# A minibinder against a type II toxin-antitoxin system PemK/MazF family toxin

Target sequence: MRHAGQIVLFRFPQTDRTQGKLRPALLLERLPGQFDDWLICMISSQLQQFVPGFDEIVQPNDDDFVQSGLKVASVIRIGRLAVMDGAVLLGATGEIDAERLRRIKTNLANWLTGSKQ

Starting 72-residue binder: QEVEFSEQQIKIILAIALYQLQEEFGLKDKEETLEFAVKNGFMSPYMAKRLKKWDEKEIKAYAQRFEERLRQ

Folding the sequences together gives this model.
Amino acid sequence: MRHAGQIVLFRFPQTDRTQGKLRPALLLERLPGQFDDWLICMISSQLQQFVPGFDEIVQPNDDDFVQSGLKVASVIRIGRLAVMDGAVLLGATGEIDAERLRRIKTNLANWLTGSKQ
Amino acid sequence: QEVEFSEQQIKIILAIALYQLQEEFGLKDKEETLEFAVKNGFMSPYMAKRLKKWDEKEIKAYAQRFEERLRQ
């Protein structure tokens, strides 16, 4: 059963709409209602995409790296958001620890509340 | 101890996600973006119907404001 904090794979389409590459994403929250729609953020191995003070990096020496199922140091891009139908999410590779998930959701929530400048 | 998003925060997140999808794939408007999203599993048909009812100008305003803040 899917839950927030899991890292899942999904097939990201190519610009020519052919079969895309598998991409990791972090499950943030299931949307209210009976349909299985998930708020997610993208995960990338391109560490230069890291936004200091906002994003998180899962590194090989972090306590939750092995349980995450990530293969290399990866950026959880909190500002790269999507909604995904659970039916297209492939199996979970693992999960991050609860403290990291709390920090990520807190960062996103604070960013959203600060948008009224 | 879990952070939960309010209904307003979820609405803003959905607006950002839709705008980001439109920009990434060069889609011309909200309708094309929603069709693309359903076809490729970016949202359920139910959620796409809800977003069709949202004002496109409001969606863009939410998304643009949050994108600007992310860069700062």

All structures and binding outcomes here were computed, and none was measured experimentally.

## Helix 1 and its neighbours

Scoring Glu24Met in the first trial suggested essentially unchanged binding. The binder's Glu24, on helix 1, had leaned against target Phe12 and formed a salt bridge with target Arg80. Methionine kept the nonpolar contact but could not pair with the charge. Binder Glu67 took up a salt bridge with Arg80 instead, which may have compensated. The starting design remained the parent sequence.

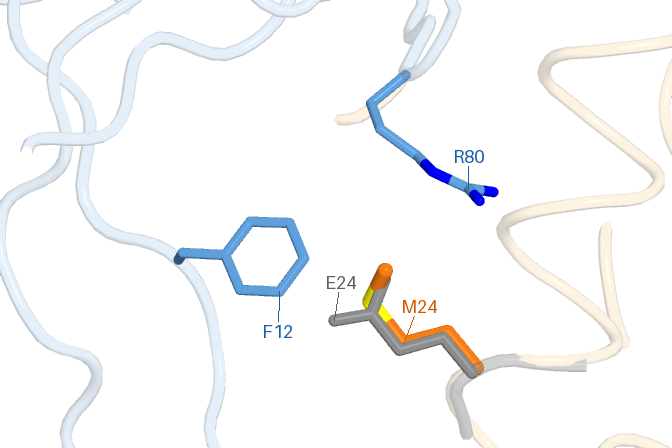
Glu24Met beside target Phe12 and Arg80, with the old side chain in gray, the new one in orange and target residues in blue. Throughout, dashed lines are the polar contacts of just the one model drawn; the text goes by what most predictions agree on, which may be fewer bonds.

With Ile16Lys installed, the binder was predicted to be far inferior, and the model could no longer place it reliably on the target. Ile16, also on helix 1, had rested against target Leu81 and Trp111. Burying a charged amine against such a hydrophobic surface was probably too costly, and isoleucine stayed.

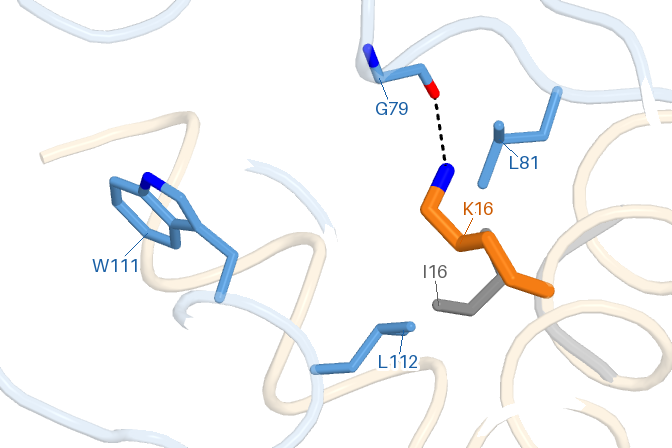
Ile16Lys with target Gly79, Leu81, Trp111 and Leu112.

Phe5Asp + Ile10Leu + Phe66Ser gave much weaker computed binding, with no trustworthy complex, and was dropped. In the binder's N-terminal loop, Phe5 had lain against target Glu29, Lys105, Leu108 and Ala109, its backbone hydrogen-bonded to Glu29. Ile10 had touched target Leu31 and Pro32, while Phe66, on helix 4, had covered target Trp111 and Leu112. Replacing two aromatic rings with small polar groups seemed the likeliest cause, although the trial could not separate the mutations.

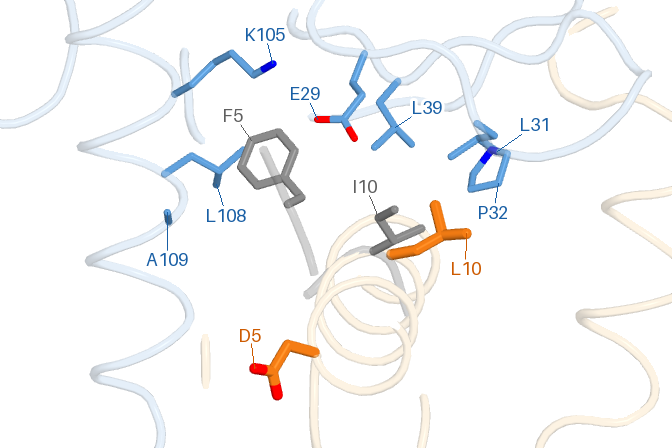
Phe5Asp + Ile10Leu, laid onto the parent's pose, near target Glu29, Leu31, Pro32, Lys105 and Leu108.

The predicted effect of Ile16Phe + Met43Trp + Glu67Tyr was negative, so the parent sequence stood. Phe16 still reached target Leu81 and Trp111. Trp43, replacing a loop methionine that had only grazed the target, settled against target Val83 and hydrogen-bonded to its backbone, while Tyr67 found no lasting partner. However, binder Ala17 lost target Leu81 and Ala82, and binder Gln20 lost its packing against target Arg80. The added bulk may have eased helix 1 away from the surface.

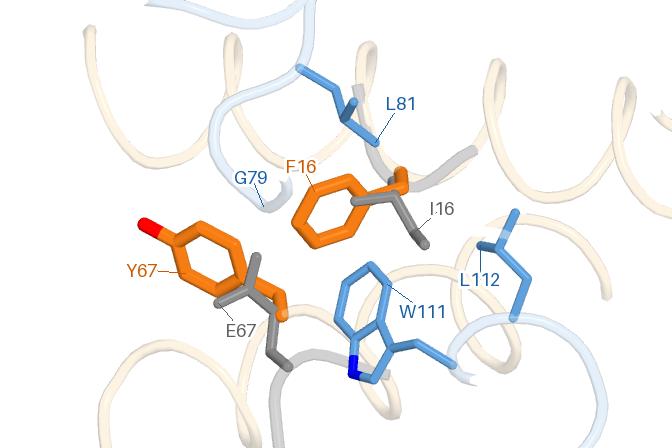
Ile16Phe + Glu67Tyr with target Gly79, Leu81, Trp111 and Leu112.

Following Ile12Leu, predicted binding was enhanced, and this variant became the parent sequence. Both isomers touched target Leu112 from helix 1, and the differences lay nearby. Binder Tyr62 gained a hydrogen bond to the Leu112 backbone, binder Phe66 traded Leu112 for target Gly79, and binder Ile16 let go of target Trp111. Leucine generally suits a helix better than β-branched isoleucine, which may have helped, but the contacts offered no clear explanation.

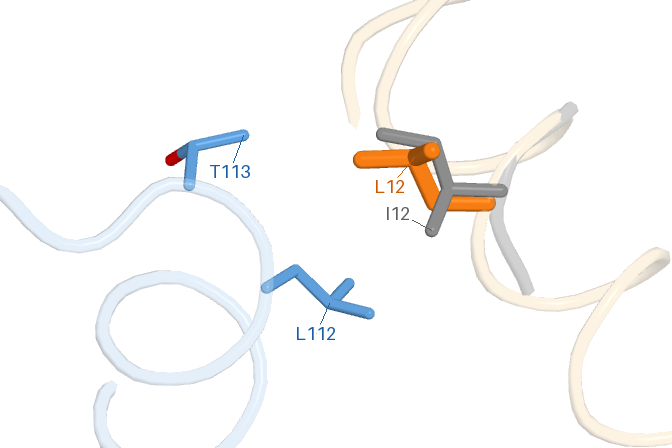
Ile12Leu beside target Leu112 and Thr113.

## The N-terminal loop and helices 2 to 4

Scoring Val3Ile + Phe5Ser + Phe25Tyr suggested much poorer binding, with no dependable placement on the target. The binder's Val3 had held target Lys105 through packing and a backbone hydrogen bond, and Phe25, on helix 1, had only brushed target Pro13. Those two substitutions were conservative, whereas serine removed the Phe5 ring from beside target Leu108 and Ala109. That made position 5 the main suspect, and none of the mutations was kept.

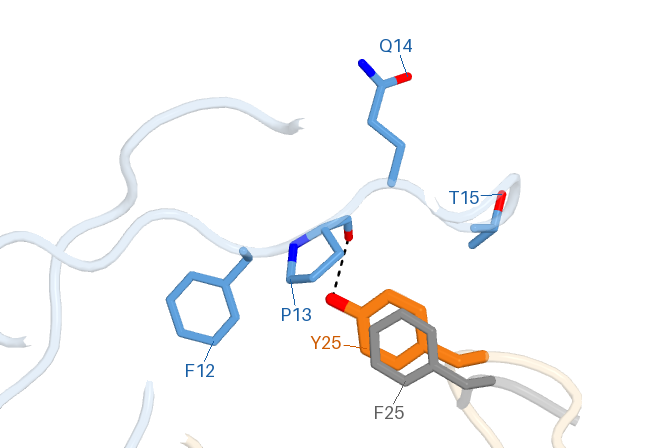
Phe25Tyr with target Phe12, Pro13, Gln14 and Thr15.

With Glu4His + Ser44Thr + Met47Arg installed, the model predicted a superior binder, and all three were carried forward. Position 4 stayed marginal to the interface. Thr44, in the loop before helix 3, gave up the hydrogen bonds that serine had made to target Asp37. On helix 3, Arg47 kept methionine's contact with target Leu31 and added a salt bridge to Asp37 and a hydrogen bond to the backbone of target Pro32. An aliphatic stem with a charged tip suited this mixed surface and plausibly drove the gain, though arginine was never introduced alone.

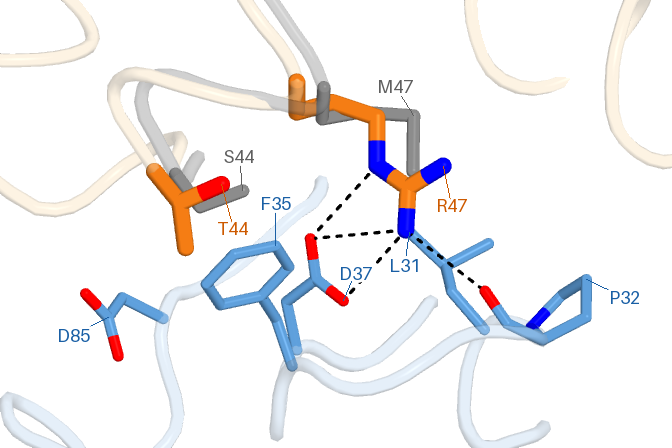
Met47Arg + Ser44Thr among target Leu31, Pro32, Phe35, Asp37 and Asp85.

Computed binding for Arg47Lys + Leu70Phe was weaker, and the pair was set aside. Lysine kept the charge but made only glancing contact with target Leu31 and Asp37, losing the salt bridge and the hydrogen bond to Pro32. On helix 4, Phe70 retained target Phe54 and Gly79 but exchanged Trp111 for Val51, and binder Phe66 also slipped off Trp111. Either the missing guanidinium group or the reduced cover on that tryptophan could have been responsible.

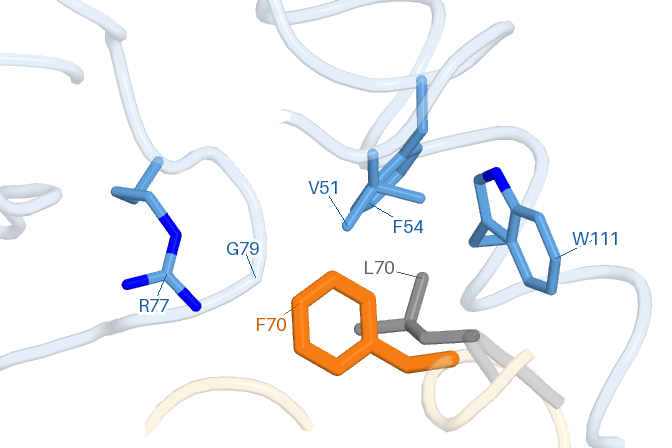
Leu70Phe with target Val51, Phe54, Gly79 and Trp111.

The modelled effect of Phe5Pro + Arg47Glu + Phe66Tyr was strongly negative, leaving no credible complex and the parent sequence unchanged. Proline removed both the ring and the backbone NH at binder position 5, which had been hydrogen-bonded to target Glu29. Glu47 would have brought a negative charge toward target Asp37, and Tyr66 added a hydroxyl where phenylalanine had met target Gly79, Leu108 and Trp111. Their individual costs could not be untangled.

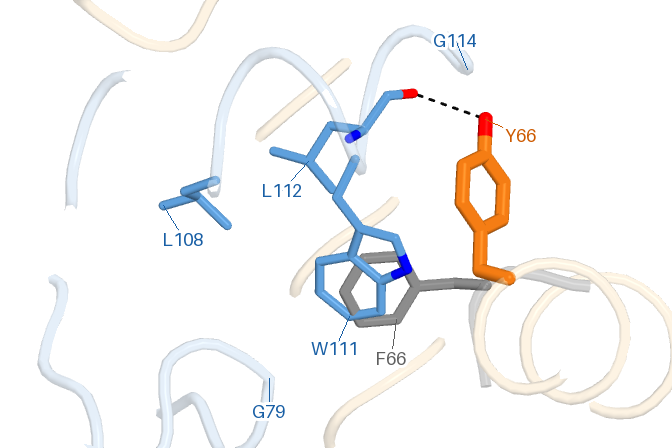
Phe66Tyr near target Gly79, Leu108, Trp111 and Leu112.

Following Phe66Ile, predicted binding was reduced. Isoleucine still lay against target Trp111 and made a backbone hydrogen bond to it, but no longer reached target Gly79 or Leu108. As a lone mutation, it suggested that hydrophobicity was not enough here and that the ring's reach mattered. Phenylalanine was retained.

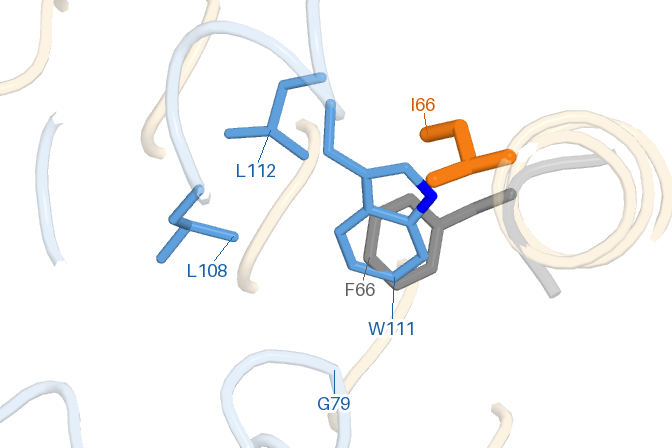
Phe66Ile with target Gly79, Leu108, Trp111 and Leu112.

Scoring Phe5Asp + Asn40Ile suggested far poorer binding, and the binder's position became uncertain. Asn40, on helix 2, had touched only target Pro13, whereas Phe5 had spanned target Glu29, Leu39, Lys105, Leu108 and Ala109. Aspartate would have left that largely nonpolar site unfilled and put a charge near Glu29. With Phe66 intact this time, the case against losing Phe5 grew stronger. Neither mutation was kept.

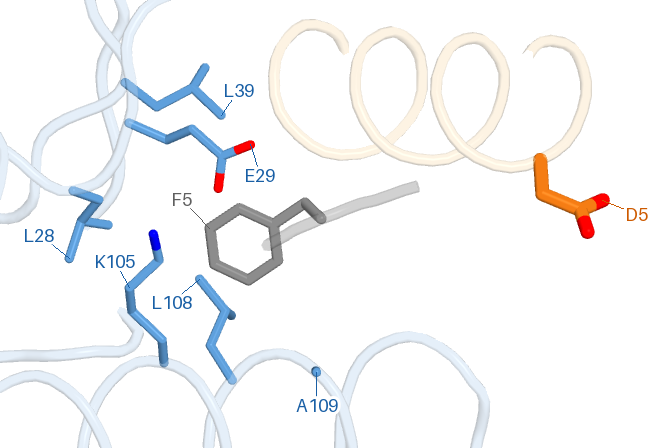
Phe5Asp, laid onto the parent's pose, among target Glu29, Leu39, Lys105, Leu108 and Ala109.

## Around target Phe12, Pro13 and Leu112

With Glu24Gly + Tyr62Val installed, the binder was predicted to be roughly equivalent, and the parent sequence stayed. Gly24 lost target Phe12 and the salt bridge to Arg80, while Val62 lost the hydrogen bond to the backbone of target Leu112. Binder Phe66 picked up target Leu81 and Leu112, perhaps offsetting this. Neither polar interaction appeared essential, which also argued against the Tyr62 bond as the reason for the Ile12Leu gain.

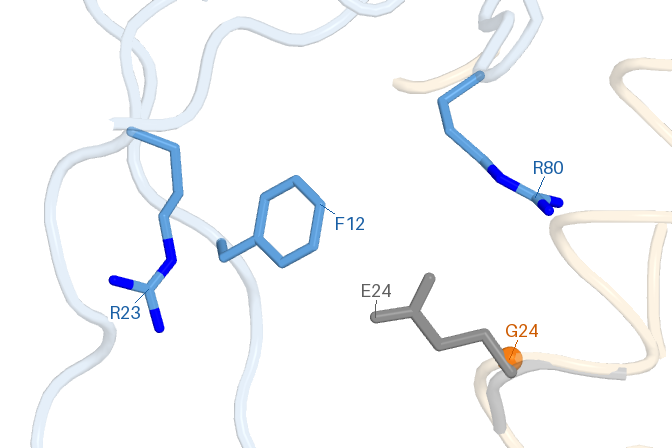
Glu24Gly beside target Phe12, Arg23 and Arg80.

Computed binding for Gln9Ile was about the same, and glutamine remained. Gln9, early in helix 1, had touched target Leu112, and isoleucine added target Ala109. Binder Tyr62 and Phe66 also gained packing against Leu112, but binder Phe5 lost target Leu108. The extra hydrophobicity seemed to redistribute contacts without a net benefit.

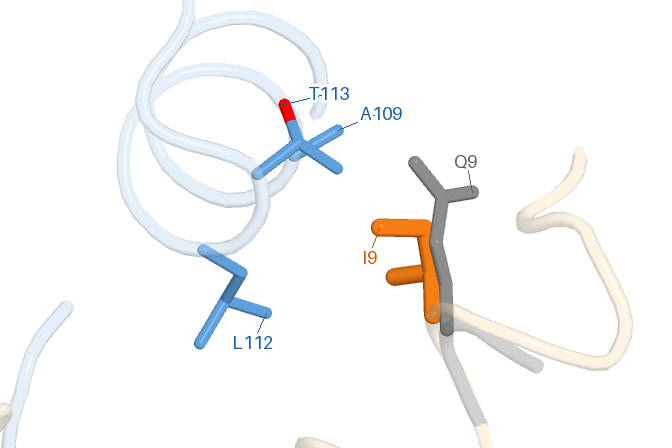
Gln9Ile with target Ala109, Leu112 and Thr113.

The predicted effect of Phe36Ile was close to neutral, and it was not adopted. The ring on helix 2 had rested on target Pro13, whereas isoleucine merely skimmed target Thr15. Binder Phe25 lost target Phe12 and Gln14, and the backbone hydrogen bond to target Asp85 passed from binder Gly41 to Phe42. This edge of the interface apparently tolerated some rearrangement.

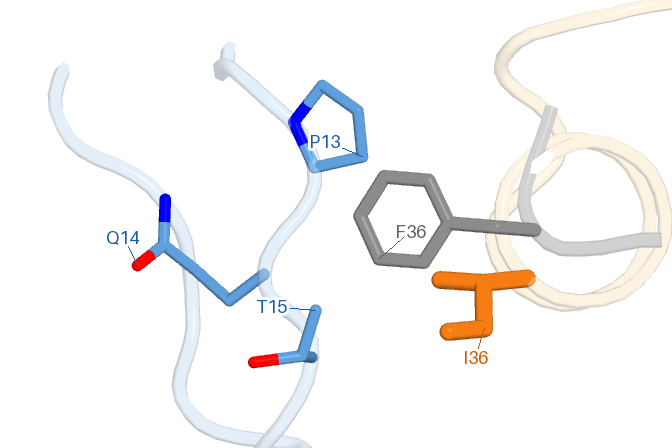
Phe36Ile near target Pro13, Gln14 and Thr15.

Following Gln1Ser + Ile13Ala, modelled binding was enhanced, making this the new parent sequence. The binder's first residue was only loosely associated with target Arg102 in either form. Ala13 kept target Leu39 and Leu112 but gave up Leu81 and Leu108. Meanwhile, binder Gln9 gained packing and a hydrogen bond to the backbone at target Ala109, and binder Leu14 reached target Leu31. A small, helix-favoring residue may have let helix 1 seat more snugly, although a contribution from Ser1 could not be excluded.

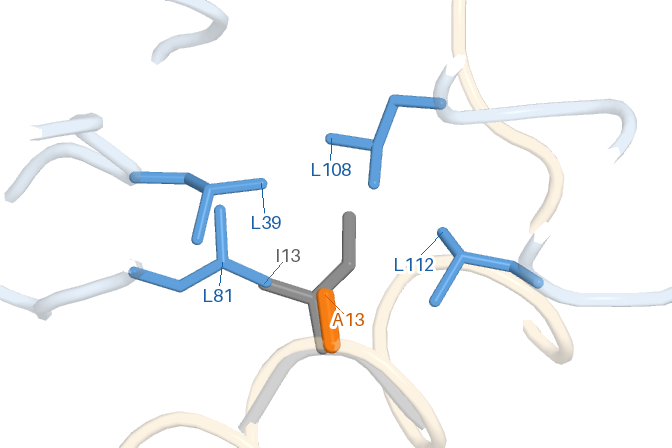
Ile13Ala with target Leu39, Leu81, Leu108 and Leu112.

Scoring Phe5His + Phe36Tyr + Phe66Leu suggested much poorer binding, with no well-defined complex, so all three were discarded. Histidine offered a smaller, more polar ring to the site around target Leu39 and Leu108. Tyr36 altered a contact with target Pro13 that had already seemed dispensable, and Leu66 removed the ring from target Gly79 and Trp111. Positions 5 and 66 were therefore the likelier causes.

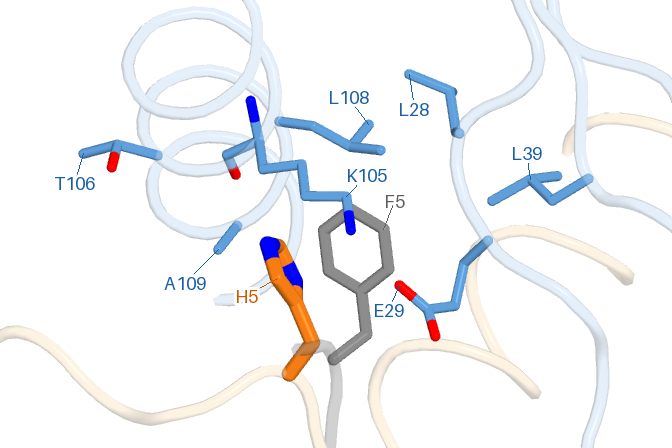
Phe5His among target Glu29, Leu39, Lys105, Leu108 and Ala109.

With Phe25Tyr + Phe42Ala + Tyr62Asp installed, the predicted binder was inferior and did not replace the parent sequence. Tyr25 kept the contacts with target Phe12 through Thr15 and added hydrogen bonds to Pro13 and Arg17. Ala42, in the loop after helix 2, retained target Phe12 and Met84 but lost Pro13, and Asp62 lost the bond to target Leu112. Since valine had been tolerated at binder position 62, the missing Phe42 ring or the new charge seemed more likely at fault than that lost bond.

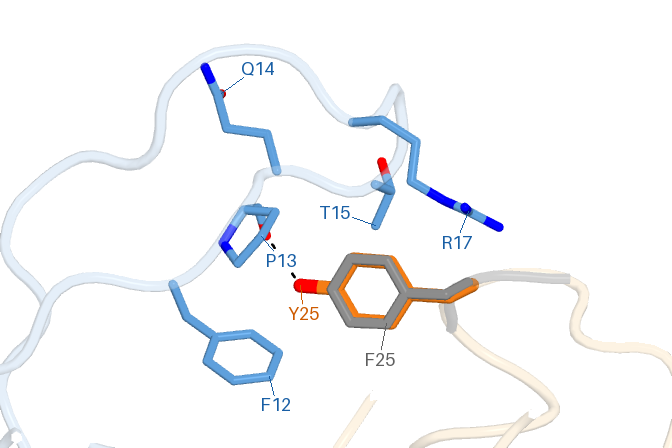
Phe25Tyr with target Phe12, Pro13, Gln14, Thr15 and Arg17.

## The whole interface

The best design carried Gln1Ser + Glu4His + Ile12Leu + Ile13Ala + Ser44Thr + Met47Arg. It was predicted to bind far better than the starting design, with a confidently modelled interface.

Final sequence: SEVHFSEQQIKLALAIALYQLQEEFGLKDKEETLEFAVKNGFMTPYRAKRLKKWDEKEIKAYAQRFEERLRQ

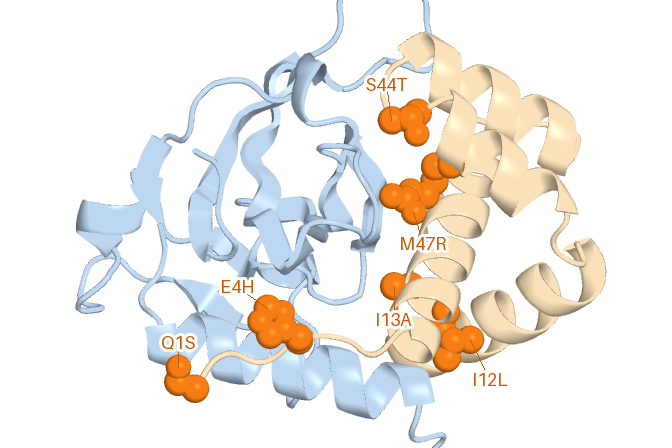
The final complex, with the target in pale blue, the binder in pale orange and side chains that differ from the start as orange spheres.

The predictions favored a binder that laid helix 1 closely along target Leu39, Leu81 and Leu112. That meant leucine at position 12, probably a small residue at 13, and an aliphatic one at 16, where lysine was very damaging and a variant with phenylalanine fared worse. Binder Ala17 and Gln20 continued the contact along target Gly79 to Ala82, with Gln20 hydrogen-bonding to the backbone.

Two binder phenylalanines flanked this surface. Phe5 filled the site beside target Leu108 and Ala109, and every variant that replaced it lost its reliable placement, though each carried other mutations too. Phe66 covered target Gly79 and Trp111 alongside binder Leu70, and isoleucine was a poorer substitute. Arginine appeared best at position 47, facing target Leu31, Pro32 and Asp37, and the evidence more tentatively supported keeping Phe42 against target Pro13. Binder positions 9, 24, 36 and 62 had more latitude.

Overall, the predictions favored close nonpolar fit with a well-placed arginine. They argued against charges in the hydrophobic sites, removal of the Phe5 or Phe66 rings, and extra bulk that could crowd helix 1.